# Nanobody variants against a HIT domain-containing protein

The target is a HIT domain-containing protein from the Terrabacteria group.

Target sequence: MDNCIFCKIISGDIPSSVLYEDEAFKVIMDISPAAKGHAIIIPKKHFANLFELEDDFANKLLIVAKKVAKAMKKELECDGINLLQNNGEAAGQSVFHIHFHLIPRYHDDKVKITWTPGQYKDGEAKELADKIARHIS

Starting nanobody, numbered sequentially along the chain: QVQLQESGGGLVQAGGSLRLSCAASGFTYDPMLMGWYRQAPGKEREFVAWISNPGYIMYADSVKGRFTISRDNAKNTVYLQMNSLKPEDTAVYYCARFELYRFELSDYWGQGTQVTVSS

Co-folded model of the target and the binder:
């Protein structure tokens, strides 16, 4: 798509630092990284989010993420890695071409991926789970 | 209303230098990327150099070590210092600006400035 930065990166119109590529995915370095080594896995077909992602891409995604994460761990000797994917503006999605972040983490780093835990009333979690489960096809 | 104005092109002998400028005016948002592309006769437009909003720089392999991109944020201007010019650098050089606003990419291009390197 002409107005999508990731489509332009896939086509080569906007160059990037590529660390892995196959027929389905291109993996690049983020140019505004959360930490040095922050990588992005991008499918070569345009899907806006997880709800639009085709199953054959979904099936291959974790294999690519595992390969790249192992290489990151070996090179960077990081203490952890986040695999993060956002759907919608409220969840922090800033480009509506689905992408998966691999973010290396270190003890006491300045990366902020946190939330304040909430609580359920007695029985509330089970009730909500049943309601959600009814929509799974 | 929005404008990218290139300047600094011209004719130069091989081994010489030129400095291109691209002044941006009328833009409301910061660029995600600004930089330079070039197109030689009969060839596809190709990447030369860009600088991102935080200041990361990338060059095409064919120009690395000879060209230097820089910017002056006070003047909203991006520069390309081209040293050790070769005849194969002959092209129209375009300033390009990429903005990401409300999750959509917008691209803007200047009119181009001719660089001709004689042997």
């Amino acid at each position: 798509m002409d107005n999508c930065i990731f489509c332009k990166i896939i086509s080569g119109d906007i160059p990037s630092s590529v660390l892995y590529e196959d027929e389905a995915f291109k993996v690049i370095m983020d140019i505004s990284p959360a930490a040095k080594g922050h990588a992005i896995i991008i499918p070569k077909k345009h899907f806006a989010n997880l709800f639009e992602l085709e199953d054959d891409f979904a099936n291959k995604l974790l294999i690519v993420a595992k390969k790249v994460a192992k290489a990151m761990k070996k090179e960077l000797e990081c203490d952890g890695i986040n695999l993060l994917q956002n759907n919608g503006e409220a969840a922090g999605q800033s480009v509506f071409h689905i992408h998966f972040h691999l973010i290396p983490r270190y003890h006491d780093d300045k990366v902020k991926i946190t939330w304040t835990p909430g609580q359920y009333k007695d029985g509330e979690a089970k009730e909500l789970a049943d309601k959600i489960a009814r929509h799974i096809s | 209303q929005v404008q990218l104005q290139e300047s600094g092109g011209g004719l130069v002998q091989a081994g010489g230098s030129l400095r291109l400028s691209c002044a941006a005016s009328g833009f409301t948002y910061d660029p995600m990327l600004m930089g330079w592309y070039r197109q030689a006769p009969g060839k596809e437009r190709e990447f030369v150099a860009w600088i991102s909003n935080p200041g990361y720089i990338m060059y095409a392999d064919s120009v690395k070590g000879r060209f230097t991109i820089s910017r002056d944020n006070a003047k909203n201007t991006v520069y390309l210092q081209m040293n050790s010019l070769k005849p194969e650098d002959t092209a129209v050089y375009y300033c390009a600006r990429f903005e990401l606003y409300r999750f959509e990419l917008s691209d803007y291009w200047g009119q181009g400035t001719q660089v001709t390197v004689s042997s």

All structures and binding outcomes here are computed, not measured.

## CDR3 and the target loop around Phe96

Does F103Y confer improved recognition of the target? The binder's Phe103, in CDR3, rests against the target's Glu89, Ser94 and Phe96.

No; predicted recognition is about the same, and the starting design stays the best so far. Tyrosine keeps the aromatic ring and adds a hydroxyl, which may explain the similar result, but the mutant's placement is too uncertain to show what it touches.

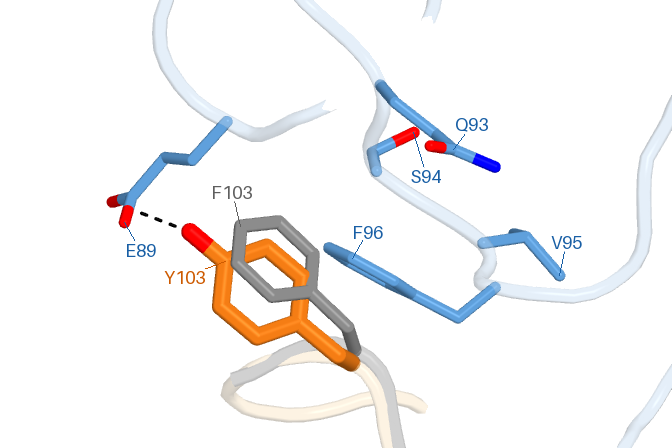
F103Y, with the old side chain in gray, the new one in orange and target residues, including Glu89, Ser94 and Phe96, in blue. These views use one predicted model apiece and draw its polar contacts as dashes; some don't hold up in repeat predictions, and the text doesn't count them.

If F98Y and F103G were made together, would the binder lose grip on the target? In CDR3, Phe98 lies against the target's Ile14, while Phe103 meets the target's Glu89, Ser94 and Phe96.

No, its predicted grip would tighten, and this mutant becomes the best design so far. Tyr98 keeps the contact with Ile14, and Gly103 only grazes the target's Asn3, Ser94 and Phe96. The ring at 103 therefore seems dispensable. Glycine may let the loop settle more comfortably, or the new hydroxyl at 98 may help, but neither change can be credited alone.

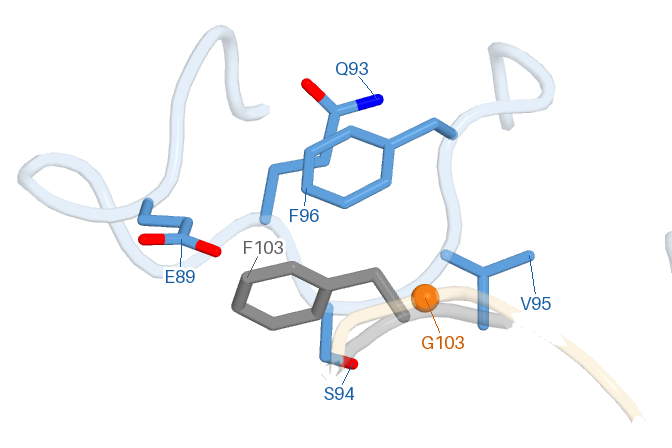
F103G beside the target's Glu89, Ser94 and Phe96.

## CDR2 and the target's Pro15 and Ser16

Does M58R enhance binding to the target? The binder's Met58, in CDR2, lies across the target's Pro15 and Ser16.

No, it sharply reduces predicted binding, and Met58 stays. No reliable bound arrangement emerges for the mutant. Methionine offers a flexible, nonpolar surface to the proline ring, and arginine's bulky, charged end probably suits that surface poorly.

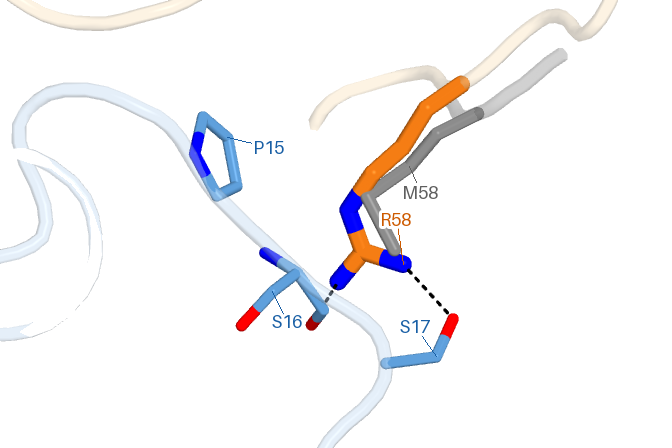
M58R beside the target's Pro15, Ser16 and Ser17.

Does Y56K with M58D represent an improvement in binding? In CDR2, Tyr56 leans on the target's Ile31 and, in the best design so far, hydrogen bonds to its Ser17. The binder's Met58 covers the target's Pro15 and Ser16.

No, the prediction is a large regression, and neither change is kept. The new contacts cannot be assigned with confidence. Both changes put a charge where a largely nonpolar side chain meets the target, so either could be responsible.

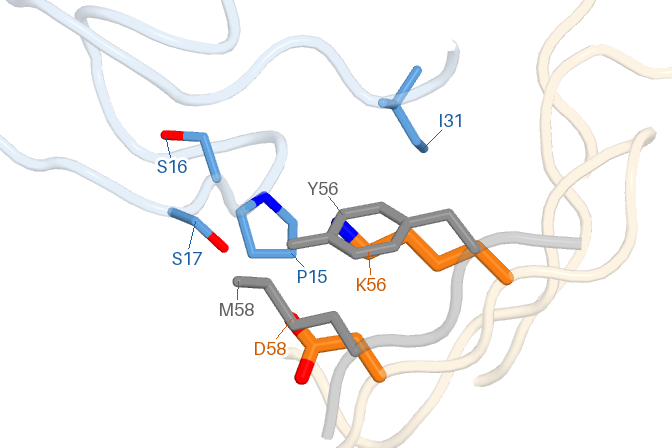
Y56K and M58D with the target's Pro15, Ser16, Ser17 and Ile31.

## Along CDR3

Does L100W with G103I confer improved recognition of the target? The binder's Leu100 only brushes the target's Ser94 and Val95, and Gly103 is in similarly light contact with the target's Asn3, Ser94 and Phe96.

No, predicted recognition worsens greatly, and both changes are dropped. The mutant has no dependable position on the target. A larger ring at 100 could crowd the target loop, and a branched residue at 103 could restrict the backbone, but the two effects cannot be separated. Light contact does not necessarily mean there is room to fill.

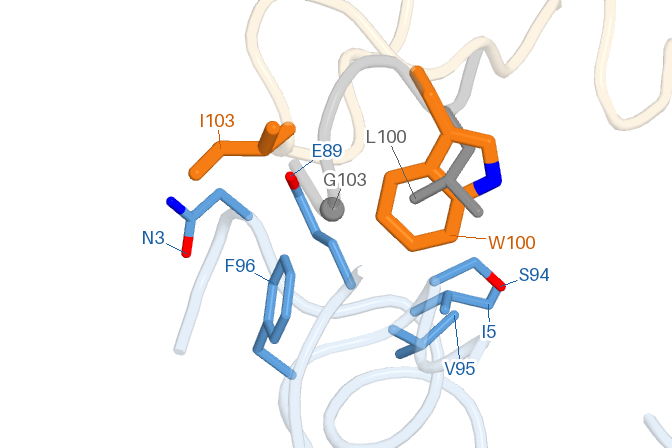
L100W and G103I laid onto the earlier design's pose, with target residues including Asn3, Ser94, Val95 and Phe96.

If Y98F and E104G were made, would the binder lose grip? Its Tyr98 sits against the target's Ile14, and its Glu104 just reaches the target's Asn3.

Yes, its modelled grip would loosen, so Tyr98 and Glu104 remain. The mutant's contacts are uncertain. The result fits a useful role for the hydroxyl at 98, but it could equally reflect the loss of glutamate or excess flexibility from adjacent glycines at 103 and 104.

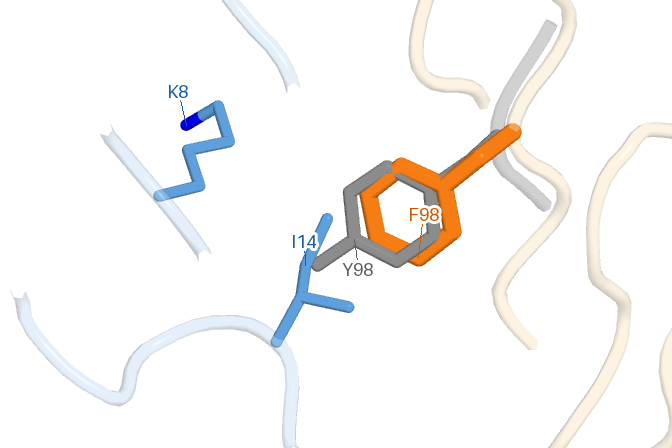
Y98F beside the target's Lys8 and Ile14.

Does L105N enhance binding? The binder's Leu105 nestles among the target's Asn3, Cys4, Ile5 and Lys8, and its backbone hydrogen bonds to the backbone of Asn3.

No, it greatly reduces predicted binding, and Leu105 is retained. The model cannot place this mutant reliably. Leucine likely suits the nonpolar surface of Ile5 and the hydrocarbon part of Lys8, whereas asparagine's amide would have to shed water there, perhaps with little in return.

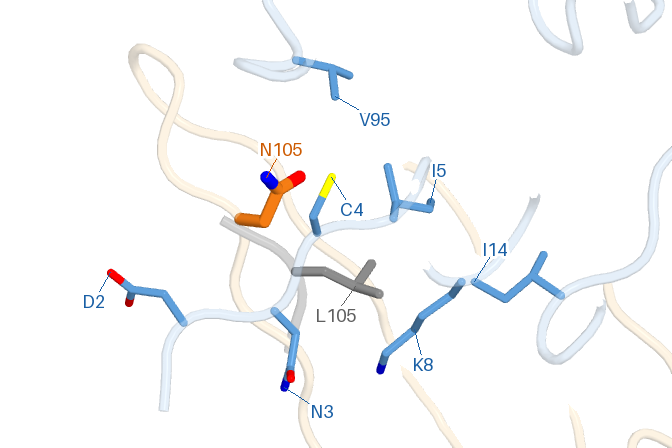
L105N among target residues including Asn3, Cys4, Ile5 and Lys8.

Does R102K represent an improvement in binding? The binder's Arg102 makes only glancing contact with the target's Phe96.

No; predicted binding is neither clearly better nor worse, and Arg102 stays. Lys102 skims Phe96 just as lightly. Exchanging one long, positive side chain for another at the edge of the interface probably alters little.

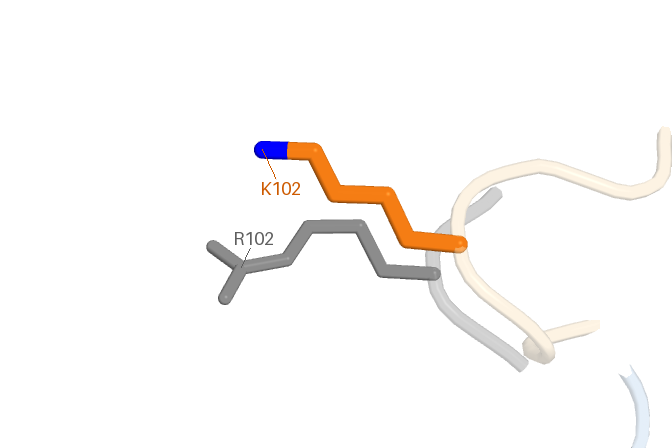
R102K, with no target residue close enough to be drawn.

## Contacts with the target's N-terminal region

Does M58D alone confer improved recognition? It replaces the CDR2 methionine that lies on the target's Pro15 and Ser16, this time leaving the binder's Tyr56 intact.

No, predicted recognition is far worse, and the change is discarded. No trustworthy pose results. M58D is thus enough to cause a large loss without Y56K, whose own effect remains unknown. Since arginine and aspartate both fare badly, the position probably needs nonpolar contact more than a charge of either sign.

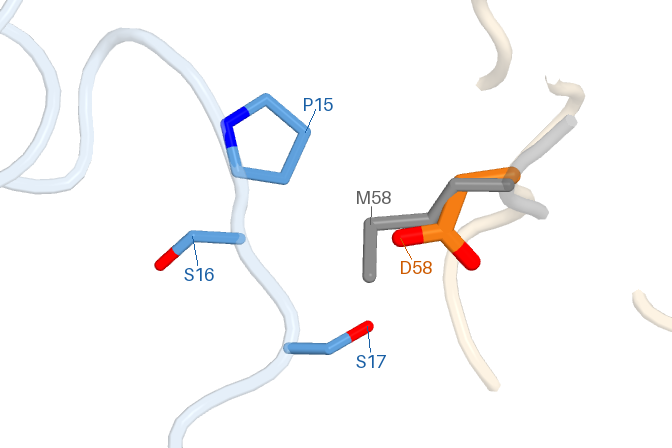
M58D beside the target's Pro15, Ser16 and Ser17.

If L33V were made, would the binder lose grip? Leu33, in CDR1, lightly touches the target's Ile14 and Ile31.

Yes, its grip is predicted to loosen, so Leu33 stays. Val33 grazes only Ile31. Elsewhere, the binder's Trp50 gains contact with Ile14, while its framework residue Tyr37 loses a hydrogen bond to the backbone of the target's Asp13. The shorter side chain may shift the surrounding packing, so a residue with little direct contact can still matter.

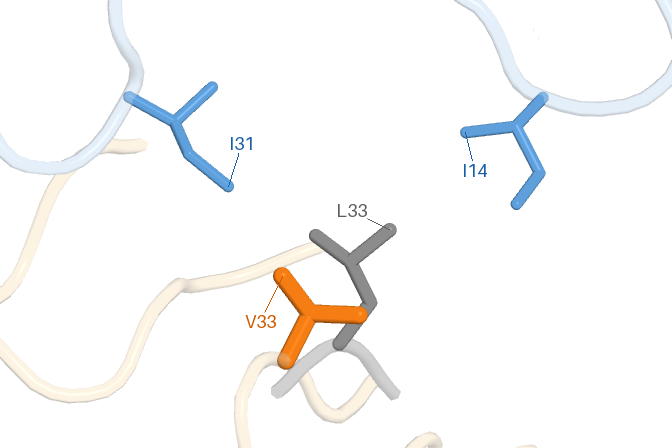
L33V with the target's Ile14 and Ile31.

Does M32L enhance binding? Met32, in CDR1, rests on Ile5 in a helix of the target.

Yes, it enhances predicted binding, and the mutant becomes the best design so far. Leu32 rests on the same Ile5, so the contacts alone do not explain the gain. Leucine is less flexible than methionine and may give up less freedom on binding while keeping a hydrophobic match.

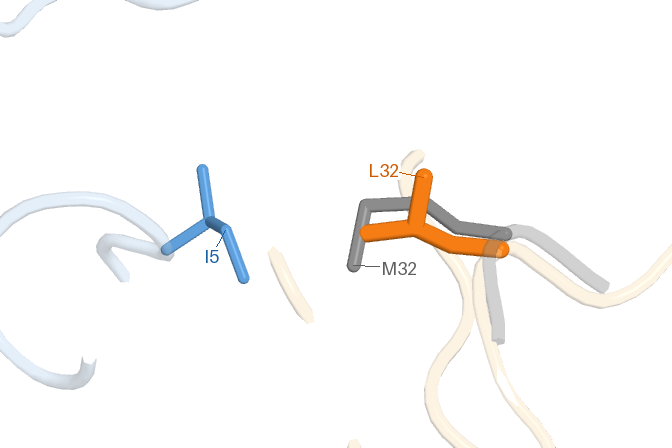
M32L beside the target's Ile5.

Does Y98D represent an improvement in binding? The ring of Tyr98, in CDR3, lies against the target's Ile14.

No, it is a large predicted regression, and Tyr98 is kept. How the mutant would sit on the target is unclear. Phenylalanine and tyrosine both offer Ile14 a broad nonpolar face, which a short, charged aspartate probably cannot replace.

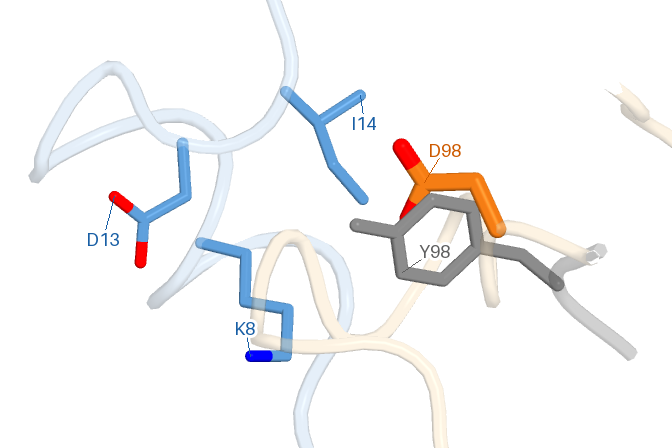
Y98D laid onto the earlier design's pose, with the target's Lys8, Asp13 and Ile14.

Does M58H with L105D confer improved recognition? The binder's Met58 contacts the target's Pro15 and Ser16. Its Leu105 fits against the target's Asn3, Cys4, Ile5 and Lys8, with a backbone hydrogen bond to Asn3.

No, computed recognition worsens severely, and neither change goes forward. The mutant yields no convincing bound structure. Both changes make a hydrophobic contact more polar, echoing earlier losses at these positions, though the share due to each is unknown.

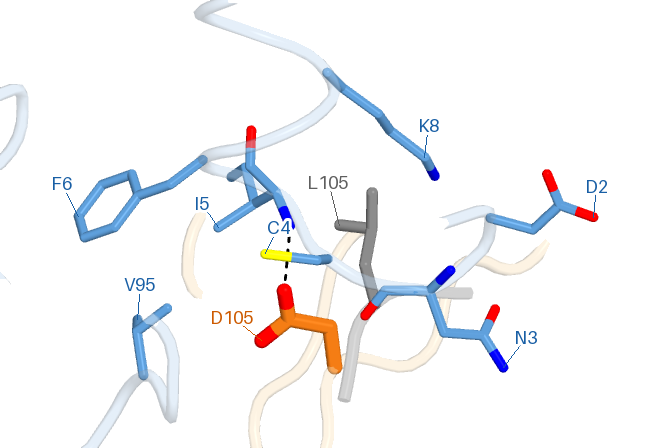
L105D among target residues including Asn3, Cys4, Ile5 and Lys8.

## Across the three CDRs

If P31E were made, would the binder lose grip? Pro31, in CDR1, has no consistent contact with the target.

Yes, its expected grip would loosen, and Pro31 remains. Glu31 makes no consistent contact either, so direct contacts do not account for the loss. Proline may help hold CDR1 in a shape that presents the neighbouring Leu32 to the target.

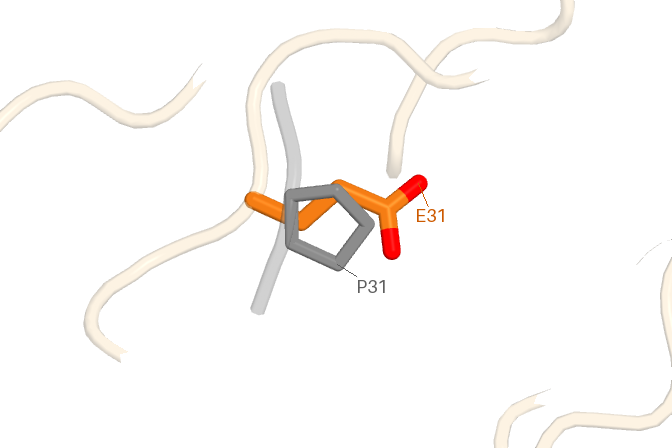
P31E, with no target residue near enough to appear.

Does P54N enhance binding? Pro54, in CDR2, sits just within reach of the target's Ile31 and Ser32.

Yes, it enhances predicted binding, making this mutant the best design so far. Asn54 hydrogen bonds to the backbone of Ile31 and to Ser32, although the binder's Tyr56 loses its bond to the target's Ser17. Unlike proline, asparagine can donate hydrogen bonds, and the new ones plausibly outweigh that loss.

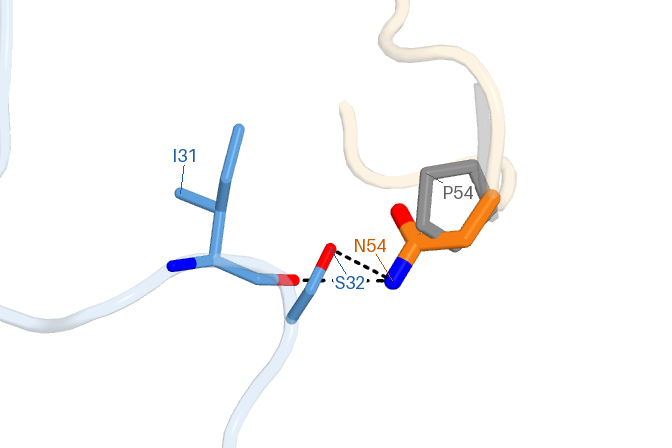
P54N beside the target's Ile31 and Ser32.

Does L105V represent an improvement in binding? Leu105, in CDR3, touches the target's Asn3, Cys4, Ile5 and Lys8 and pairs its backbone with that of Asn3.

No, the prediction is a large regression, and Leu105 stays. Val105 keeps the same partners and the backbone bond, and the binder's Tyr56 even regains its bond to the target's Ser17, so the contacts do not explain the drop. Valine is shorter and branches closer to the backbone, and may fill the space less well. Taken with the polar replacements, this suggests that shape matters here as well as hydrophobicity.

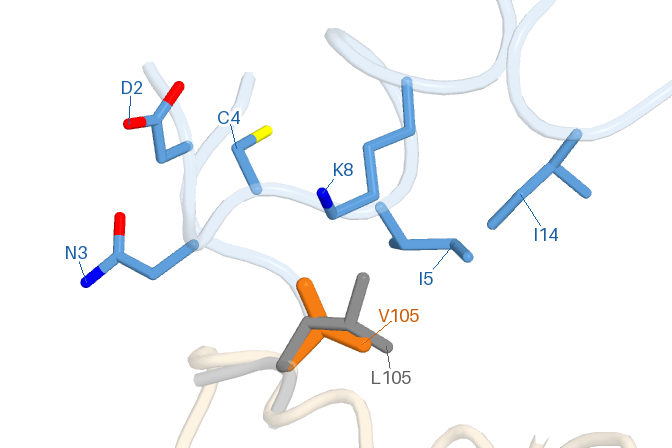
L105V among target residues including Asn3, Cys4, Ile5 and Lys8.

## The whole interface

The best design overall carries M32L, P54N, F98Y and F103G. Its predicted binding is far better than that of the starting nanobody, and its interface is modelled with moderate confidence.

Final sequence: QVQLQESGGGLVQAGGSLRLSCAASGFTYDPLLMGWYRQAPGKEREFVAWISNNGYIMYADSVKGRFTISRDNAKNTVYLQMNSLKPEDTAVYYCARYELYRGELSDYWGQGTQVTVSS

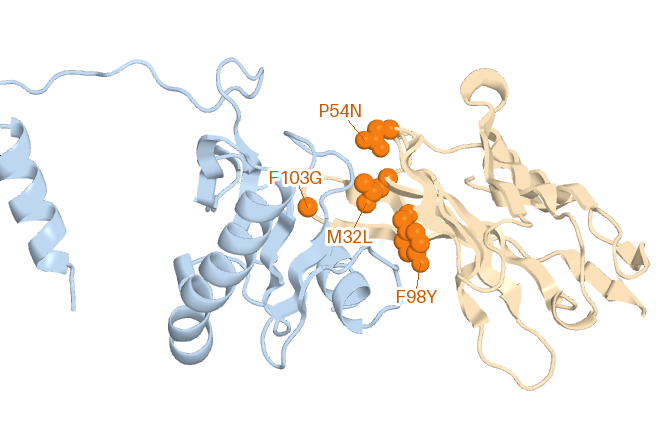
The final complex, with the target in pale blue, the binder in pale orange and the side chains that differ from the start as orange spheres.

The predictions favor a binder that covers the target's N-terminal region with well-fitted nonpolar side chains. On the binder, that means leucine at 105 against the target's Asn3, Cys4, Ile5 and Lys8, leucine at 32 against Ile5, an aromatic ring at 98 against Ile14, and methionine at 58 against Pro15 and Ser16. The binder's Phe47 also meets the target's Pro15, and its Trp50 and Tyr56 meet the target's Ile31, though none of these three is tested alone.

Hydrogen bonds, mostly to the target's backbone, complete the modelled interface. Asparagine is favored at binder position 54, where it reaches the target's Ile31 and Ser32. The binder's Tyr37, Trp50, Gly103 and Leu105 bond to the backbone of the target's Asp13, Pro15, Ser94 and Asn3, respectively.

The predictions also favor keeping the binder's Pro31 and Leu33, despite their having little or no direct contact, while position 102 accepts arginine or lysine. They argue against a charge at binder position 58, aspartate at 98, a polar or shorter side chain at 105, and added bulk at 100 and 103 together.